Tuning a nanobody against a BrnT family toxin

The starting design is a 123-residue nanobody that lies across a beta sheet and a neighboring helix of its target, a BrnT family toxin. Its long CDR3 loop supplies most of the contact, helped by CDR1, CDR2 and the framework. Every structure and binding effect described here comes from computation rather than experiment.

Target sequence: MKIEFDEEKRQRTLADRGLDFADATLVFDGPKFTVLDDREDYGEERFLTLGYLGDRLVAIIWTPRGAARRVISMRKCIDRERRKFRRFVGRSG

Starting nanobody: ELQLVESGGGLVQAGGSLTVSCAASGFTIGDKPMGWSRQAPGKERELVAAIESGDNPFYADTVKGRFTISRDNAKNTLYLQMNSLKPEDTAMYYCAAIIIERDGGGSYFDIYWGQGTQVTVSG

Modelled complex:
Amino acid sequence: MKIEFDEEKRQRTLADRGLDFADATLVFDGPKFTVLDDREDYGEERFLTLGYLGDRLVAIIWTPRGAARRVISMRKCIDRERRKFRRFVGRSG
Amino acid sequence: ELQLVESGGGLVQAGGSLTVSCAASGFTIGDKPMGWSRQAPGKERELVAAIESGDNPFYADTVKGRFTISRDNAKNTLYLQMNSLKPEDTAMYYCAAIIIERDGGGSYFDIYWGQGTQVTVSG
Repeated sequence: MKIEFDEEKRQRTLADRGLDFADATLVFDGPKFTVLDDREDYGEERFLTLGYLGDRLVAIIWTPRGAARRVISMRKCIDRERRKFRRFVGRSG
Repeated sequence: ELQLVESGGGLVQAGGSLTVSCAASGFTIGDKPMGWSRQAPGKERELVAAIESGDNPFYADTVKGRFTISRDNAKNTLYLQMNSLKPEDTAMYYCAAIIIERDGGGSYFDIYWGQGTQVTVSG
């Protein structure tokens, strides 16, 4: 999977959250669920992908760029999200 | 009001077939991630089959080759076709959908569940 991102935002997210946008490919190429985020007009299609990076459940916001995915944000899921996701899949990962 | 209502459960002999349905109301299922989980007595709920936004299906190893998940957007309904049923498939089958919610400073997801439909496989 090809990805793009803003390098400055990648560095801030890595510093602030310990998550590297470059690792998004590990989530995209693994077990995941993707939902179209159509609740606002962003001027482009935006998607939320839920998946594991190691043992951490993460949420990635991205938009299509041809054959690539432009990563907009990456965060750990909050406790409520983790609980509901574990119940949905029946395991942590 | 978002609702998922399962139907089509029942008693079936081992080796038989059954289709369960999940009708959605209050939202359009469209290409939302949806799935079927099951819970047998004394066990934790487990994901059996799911279909993500690209209609790419997932199946648990225990049902692969026997179960088929599908949806009909015109009827706003998710299906699970179960073939070659075994007594081990006996469980309450629950439909679920993953929906994005926005509250405060960001987007997050929620999962809505139906009340379930019982499938009992004898023999």

Residues are numbered sequentially along each chain, not by an antibody scheme. The binder's I98, I100 and F109 cover a hydrophobic surface made of target F33, V35, L48, L50, F85 and F88, and binder L47, A96, I111 and W113 also gather around that F88. Two salt bridges add to this, joining binder R102 to target E40 and binder D110 to target K84. Each candidate is built from the best version so far, the working design, and compared with it.

The first candidate makes two CDR1 substitutions, G to R at position 30 and P to V at position 33, and computed binding goes up. The proline rests on target T34 and V35, whereas the valine touches F33, V35 and F88, spanning sheet and helix. Nearby, binder D31 gains a backbone hydrogen bond to target L36 and binder K32 a salt bridge to target D38, though a few CDR3 contacts drop away. Position 30 has no lasting contact in either form, so the valine is the likelier contributor, but the two are not tested separately. Both are carried forward.

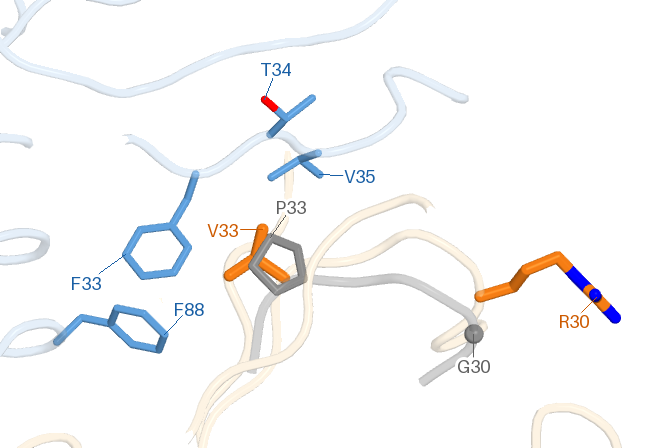
P to V at position 33 and G to R at position 30, with old side chains in gray, new ones in orange, and target F33, T34, V35 and F88 in blue. Here and below, any dashes link polar atoms that lie close in one sampled model; the text follows the consensus of the predictions, so the two can differ.

Changing V to Y at position 33 together with Y to R at position 108 is predicted to destabilize the complex severely. The new tyrosine keeps the valine's partners, but binder E52 and S53 in CDR2 lose their hydrogen bonds to target T34. In CDR3, Y108 had been lying against target L48, A59 and R75; the arginine leaves them and sits near the similarly charged target R80. Crowding, repulsion or both could be responsible, and neither substitution is kept.

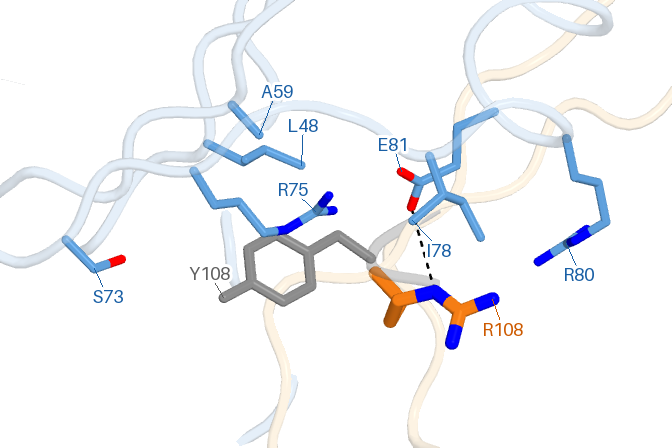
Y to R at position 108, among target residues including L48, A59, R75 and R80.

Next come I to Y at position 98 and G to A at position 106, both in CDR3. Computed binding falls sharply, and the nanobody can no longer be placed reliably on the target. In the working design, I98 fits against target V35, L50 and F88, while G106 only grazes target R75, I78 and E81. Tyrosine may be too bulky for that hydrophobic site, or the loop may need glycine's flexibility. The pair is dropped.

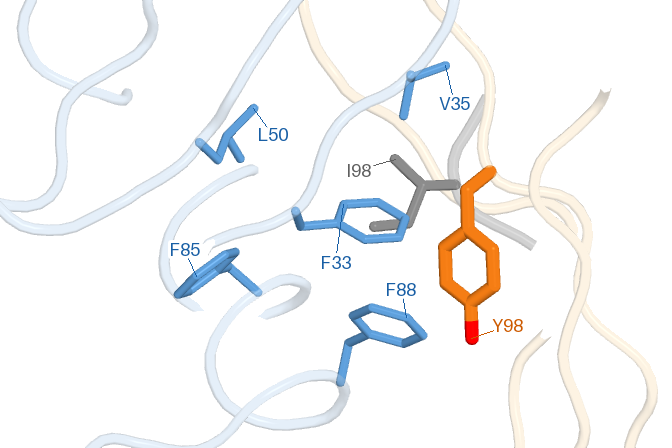
I to Y at position 98, with target F33, V35, L50, F85 and F88.

With D to S at position 110 in CDR3, predicted binding stays about the same. The aspartate forms salt bridges with R80 and K84 on the target helix, and serine merely brushes K84. Binder F109 picks up contacts with that lysine, which may compensate. Salt bridges at a protein surface also often contribute little, because water competes for both charges. The working design keeps its aspartate.

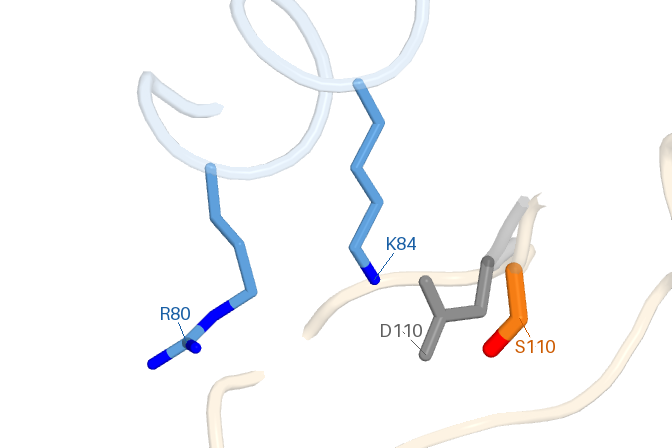
D to S at position 110, beside target R80 and K84.

Back in CDR1, D to N at position 31 leaves computed binding essentially unchanged. Both residues lie against target L36 and form a backbone-to-backbone hydrogen bond with it, which does not require a charged side chain. Some CDR3 contacts rearrange with no evident net effect, and the substitution is not adopted.

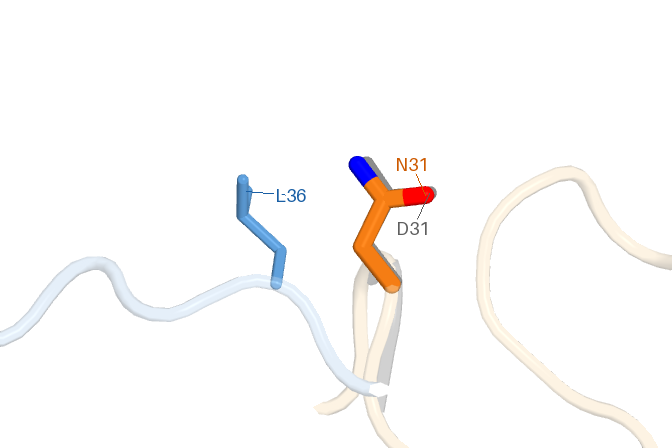
D to N at position 31, next to target L36.

Combining D to L at position 31 with V to D at position 33 is predicted to weaken binding. The leucine preserves the bond to target L36 and also reaches target F47. The new aspartate hydrogen bonds to the backbone of target T34 but gives up the valine's contacts with target V35 and F88, and binder E52 and S53 lose their own bonds to T34. Placing a charge on a hydrophobic patch is a plausible cause, although the leucine's share is unknown. Both are set aside.

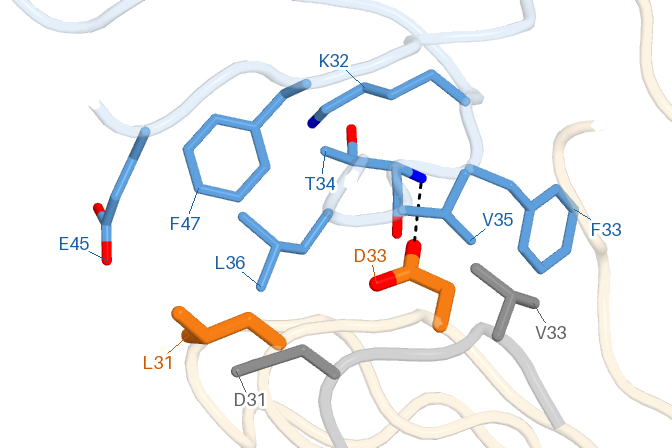
V to D at position 33 and D to L at position 31, with target residues including F33, T34, V35, L36 and F47.

I to V at position 111, in CDR3, is predicted to stabilize the complex. Valine is one carbon smaller and touches the same target residues, K84 and F88. The gains appear elsewhere: binder I98 reaches target F85, binder F109 forms a backbone hydrogen bond to target E81, and binder S53 meets target T34. Perhaps the shorter side chain lets the loop settle more comfortably against the helix. V111 joins the working design.

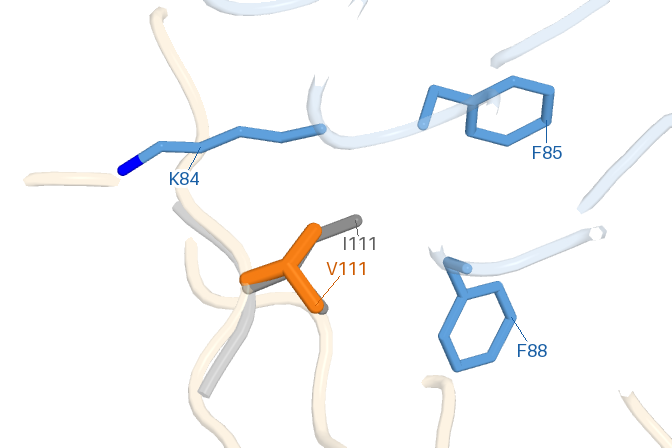
I to V at position 111, with target K84, F85 and F88.

Computed binding holds roughly steady after S to F at position 107, also in CDR3. The serine touches target I61 and makes a backbone hydrogen bond to target R75. Phenylalanine retains both and spreads over target R39, L48, A59 and R75. These added contacts bring no clear predicted benefit, so touching more of the target is not enough in itself. The serine stays.

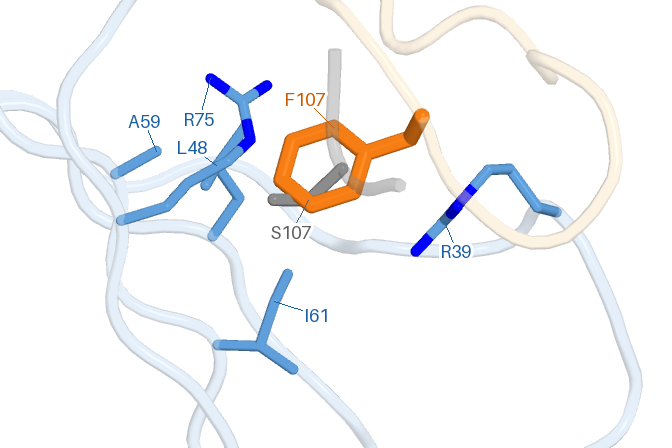
S to F at position 107, with target R39, L48, A59, I61 and R75.

Two residues along, F to L at position 109 is predicted to weaken binding greatly. Leucine has the same partners as phenylalanine, target L50, E81 and F85, and keeps the backbone hydrogen bond to E81, so the contacts alone do not explain the drop. One inference is that the large, flat ring fills the space between sheet and helix in a way a smaller, branched side chain cannot. F109 is retained.

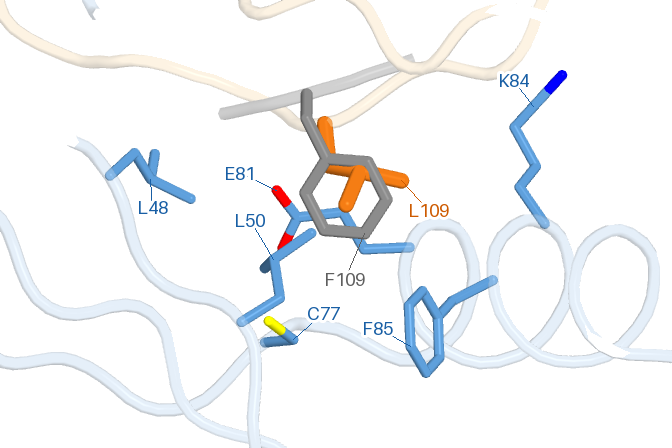
F to L at position 109, among target residues including L50, E81 and F85.

When the substitution is I to D at position 100 in CDR3, computed binding goes down. Isoleucine lies across target V35, D37, R39 and L48. Aspartate gains a salt bridge to target R39 and a hydrogen bond to the backbone of target D38, but it loses the hydrophobic contacts and brings its negative charge close to target D37 and D38. Those costs appear to outweigh the new bonds, and the candidate is discarded.

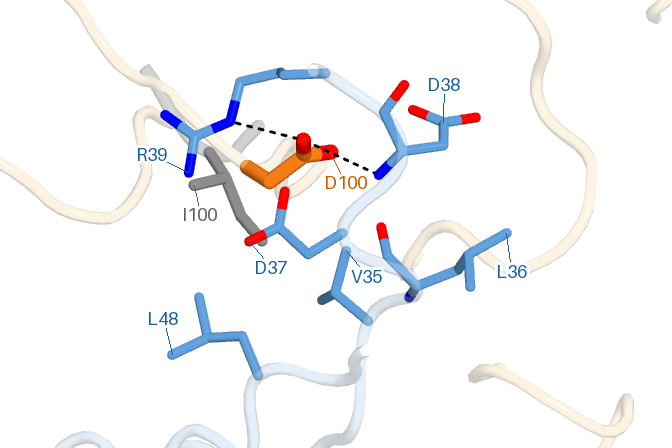
I to D at position 100, with target residues including V35, D37, D38, R39 and L48.

At the same site, I to V at position 100 makes little difference to predicted binding. Valine no longer reaches target R39, which forms a salt bridge with binder E101, but it still covers target V35, D37 and L48. Taken with the aspartate result, this suggests that hydrophobic character matters more here than exact length. The working design continues with isoleucine.

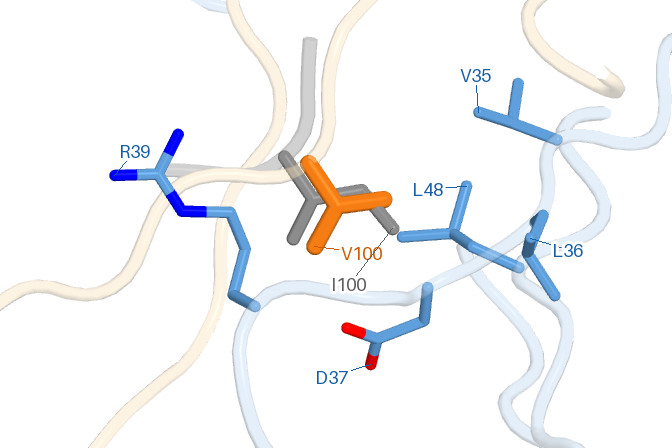
I to V at position 100, with target V35, L36, D37, R39 and L48.

Y to L at position 108 is predicted to leave the complex about as stable as before. In the current working design, the tyrosine rests on target R75, I78 and E81. Leucine instead touches target L48 and makes a backbone hydrogen bond to target E81, while binder F109 loses its own. The position seems able to accept another uncharged side chain with different partners, but Y108 stays.

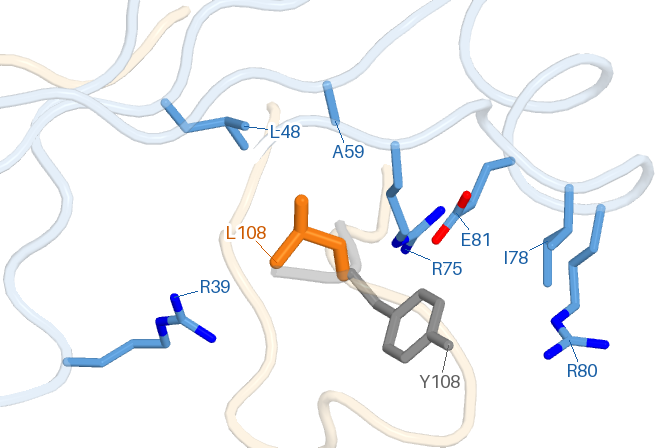
Y to L at position 108, among target residues including L48, R75, I78 and E81.

In CDR1, D to G at position 31 is predicted to strengthen binding. Glycine gives up the packing against target L36 but preserves the backbone hydrogen bond, and binder S53 gains a hydrogen bond to the backbone of target T34. Since asparagine made no real difference here, removing the charge is unlikely to be the whole explanation. Glycine's backbone freedom may help CDR1 and CDR2 fit along the target strand. G31 is carried forward.

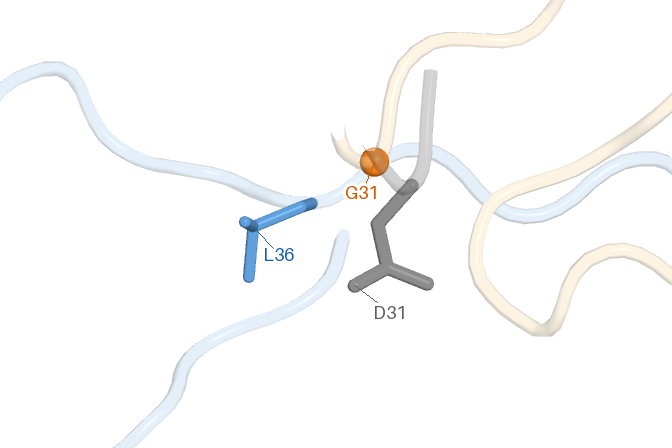
D to G at position 31, next to target L36.

Another candidate pairs R to T at position 102 with D to N at position 110, both in CDR3, and computed binding hardly moves. Threonine loses the arginine's salt bridge to target E40 but still hydrogen bonds to target R39. Asparagine trades the salt bridges to target R80 and K84 for a hydrogen bond to K84. Neutral polar contacts seem to be adequate replacements, though the working design is left as it is.

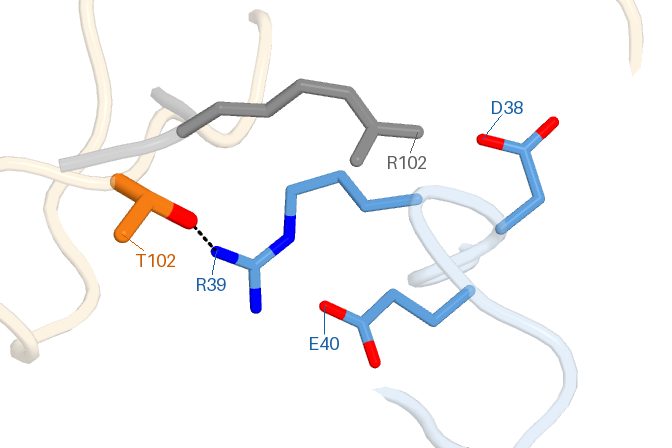
R to T at position 102, with target D38, R39 and E40.

G to E at position 35, at the end of CDR1, is predicted to destabilize the complex drastically. The glycine makes only glancing contact with target F88, and the variant has no dependable bound structure to inspect. A reasonable guess is that glycine leaves room for that aromatic ring, while a long, charged glutamate intrudes on it. G35 remains.

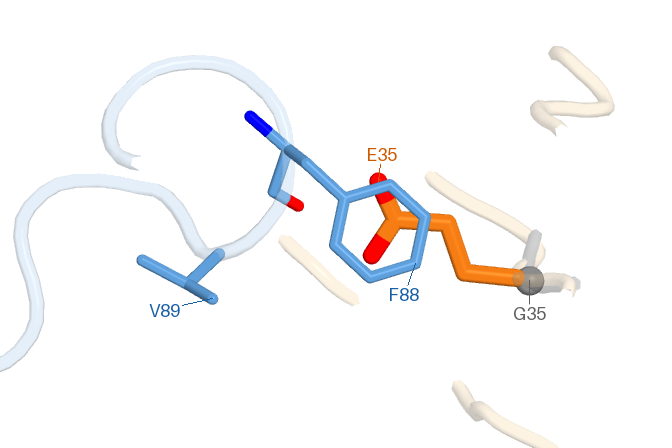
G to E at position 35, overlaid on the working design's pose, with target F88 and V89.

On its own, D to N at position 110 has no appreciable effect on computed binding. Again the salt bridges to target R80 and K84 give way to a hydrogen bond to K84, and the side chain still leans on that lysine. This agrees with the serine result: the negative charge appears dispensable. With no gain, the aspartate is kept.

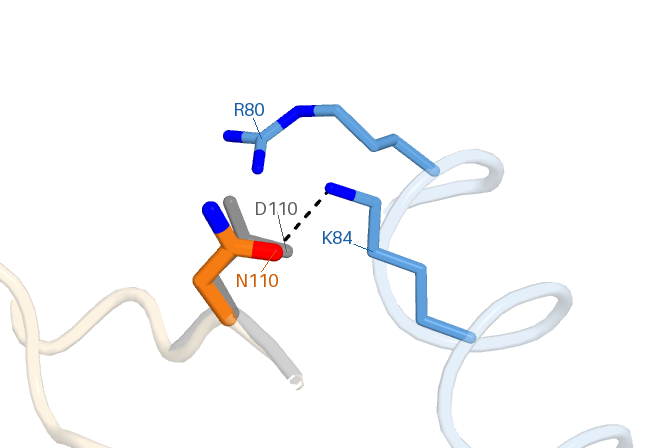
D to N at position 110, beside target R80 and K84.

Putting G to E at position 35 together with F to K at position 109 sends computed binding far down, with no trustworthy placement of the nanobody. The glutamate replaces the glycine near target F88, and the lysine replaces the ring lying against target L50, E81 and F85. Burying a lysine would probably be costly, but the glutamate alone already causes a large predicted loss, so the lysine's effect cannot be separated. Neither is kept.

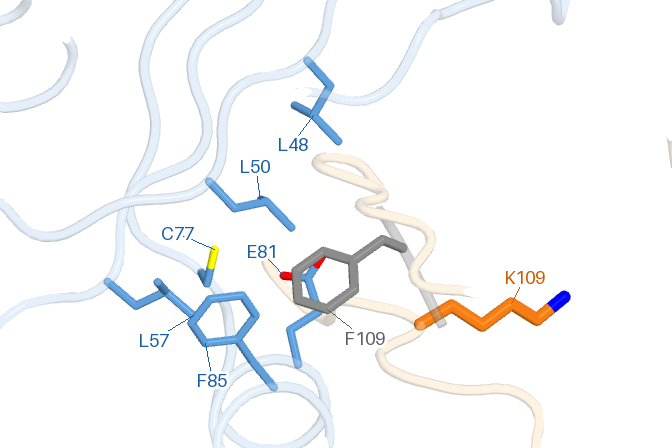
F to K at position 109, overlaid on the working design's pose, with target residues including L50, E81 and F85.

The best design overall carries G to R at position 30, D to G at position 31, P to V at position 33 and I to V at position 111. It is predicted to bind much more strongly than the starting nanobody, and its interface is modelled with confidence.

Final nanobody: ELQLVESGGGLVQAGGSLTVSCAASGFTIRGKVMGWSRQAPGKERELVAAIESGDNPFYADTVKGRFTISRDNAKNTLYLQMNSLKPEDTAMYYCAAIIIERDGGGSYFDVYWGQGTQVTVSG

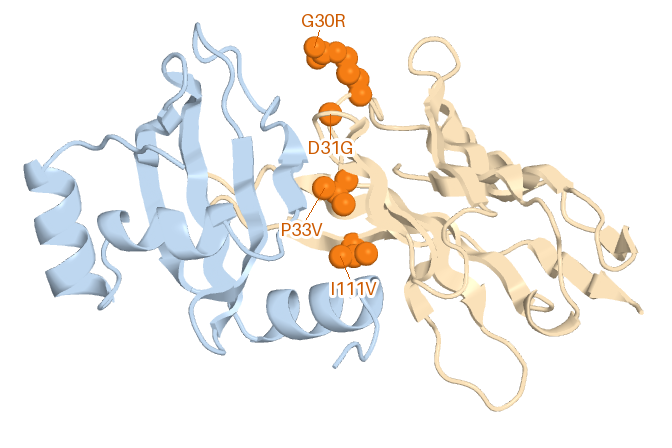
The whole final complex, with the target in pale blue, the binder in pale orange and side chains that differ from the start as orange spheres.

For this target, the predictions favor well-fitted hydrophobic side chains over the surface formed by target F33, V35, L48, L50, F85 and F88. On the binder, that means phenylalanine at 109, valine at 111, and isoleucine or valine at 100, with glycine at 35 apparently leaving room for target F88. Binder V33 and I98 belong to the same core, though the evidence for them comes from paired substitutions. Along the target strand, the favored design makes backbone hydrogen bonds from binder G31 to target L36 and from binder S53 to target T34.

Binder positions 102, 107, 108 and 110 look more forgiving, and neutral polar residues can stand in for the salt bridges at 102 and 110. The predictions argue against replacing the ring at 109 with leucine and against acidic residues at 35 or 100. Less certainly, they also disfavor tyrosine at 33 or 98, aspartate at 33, and a positive charge at 108 near target R80.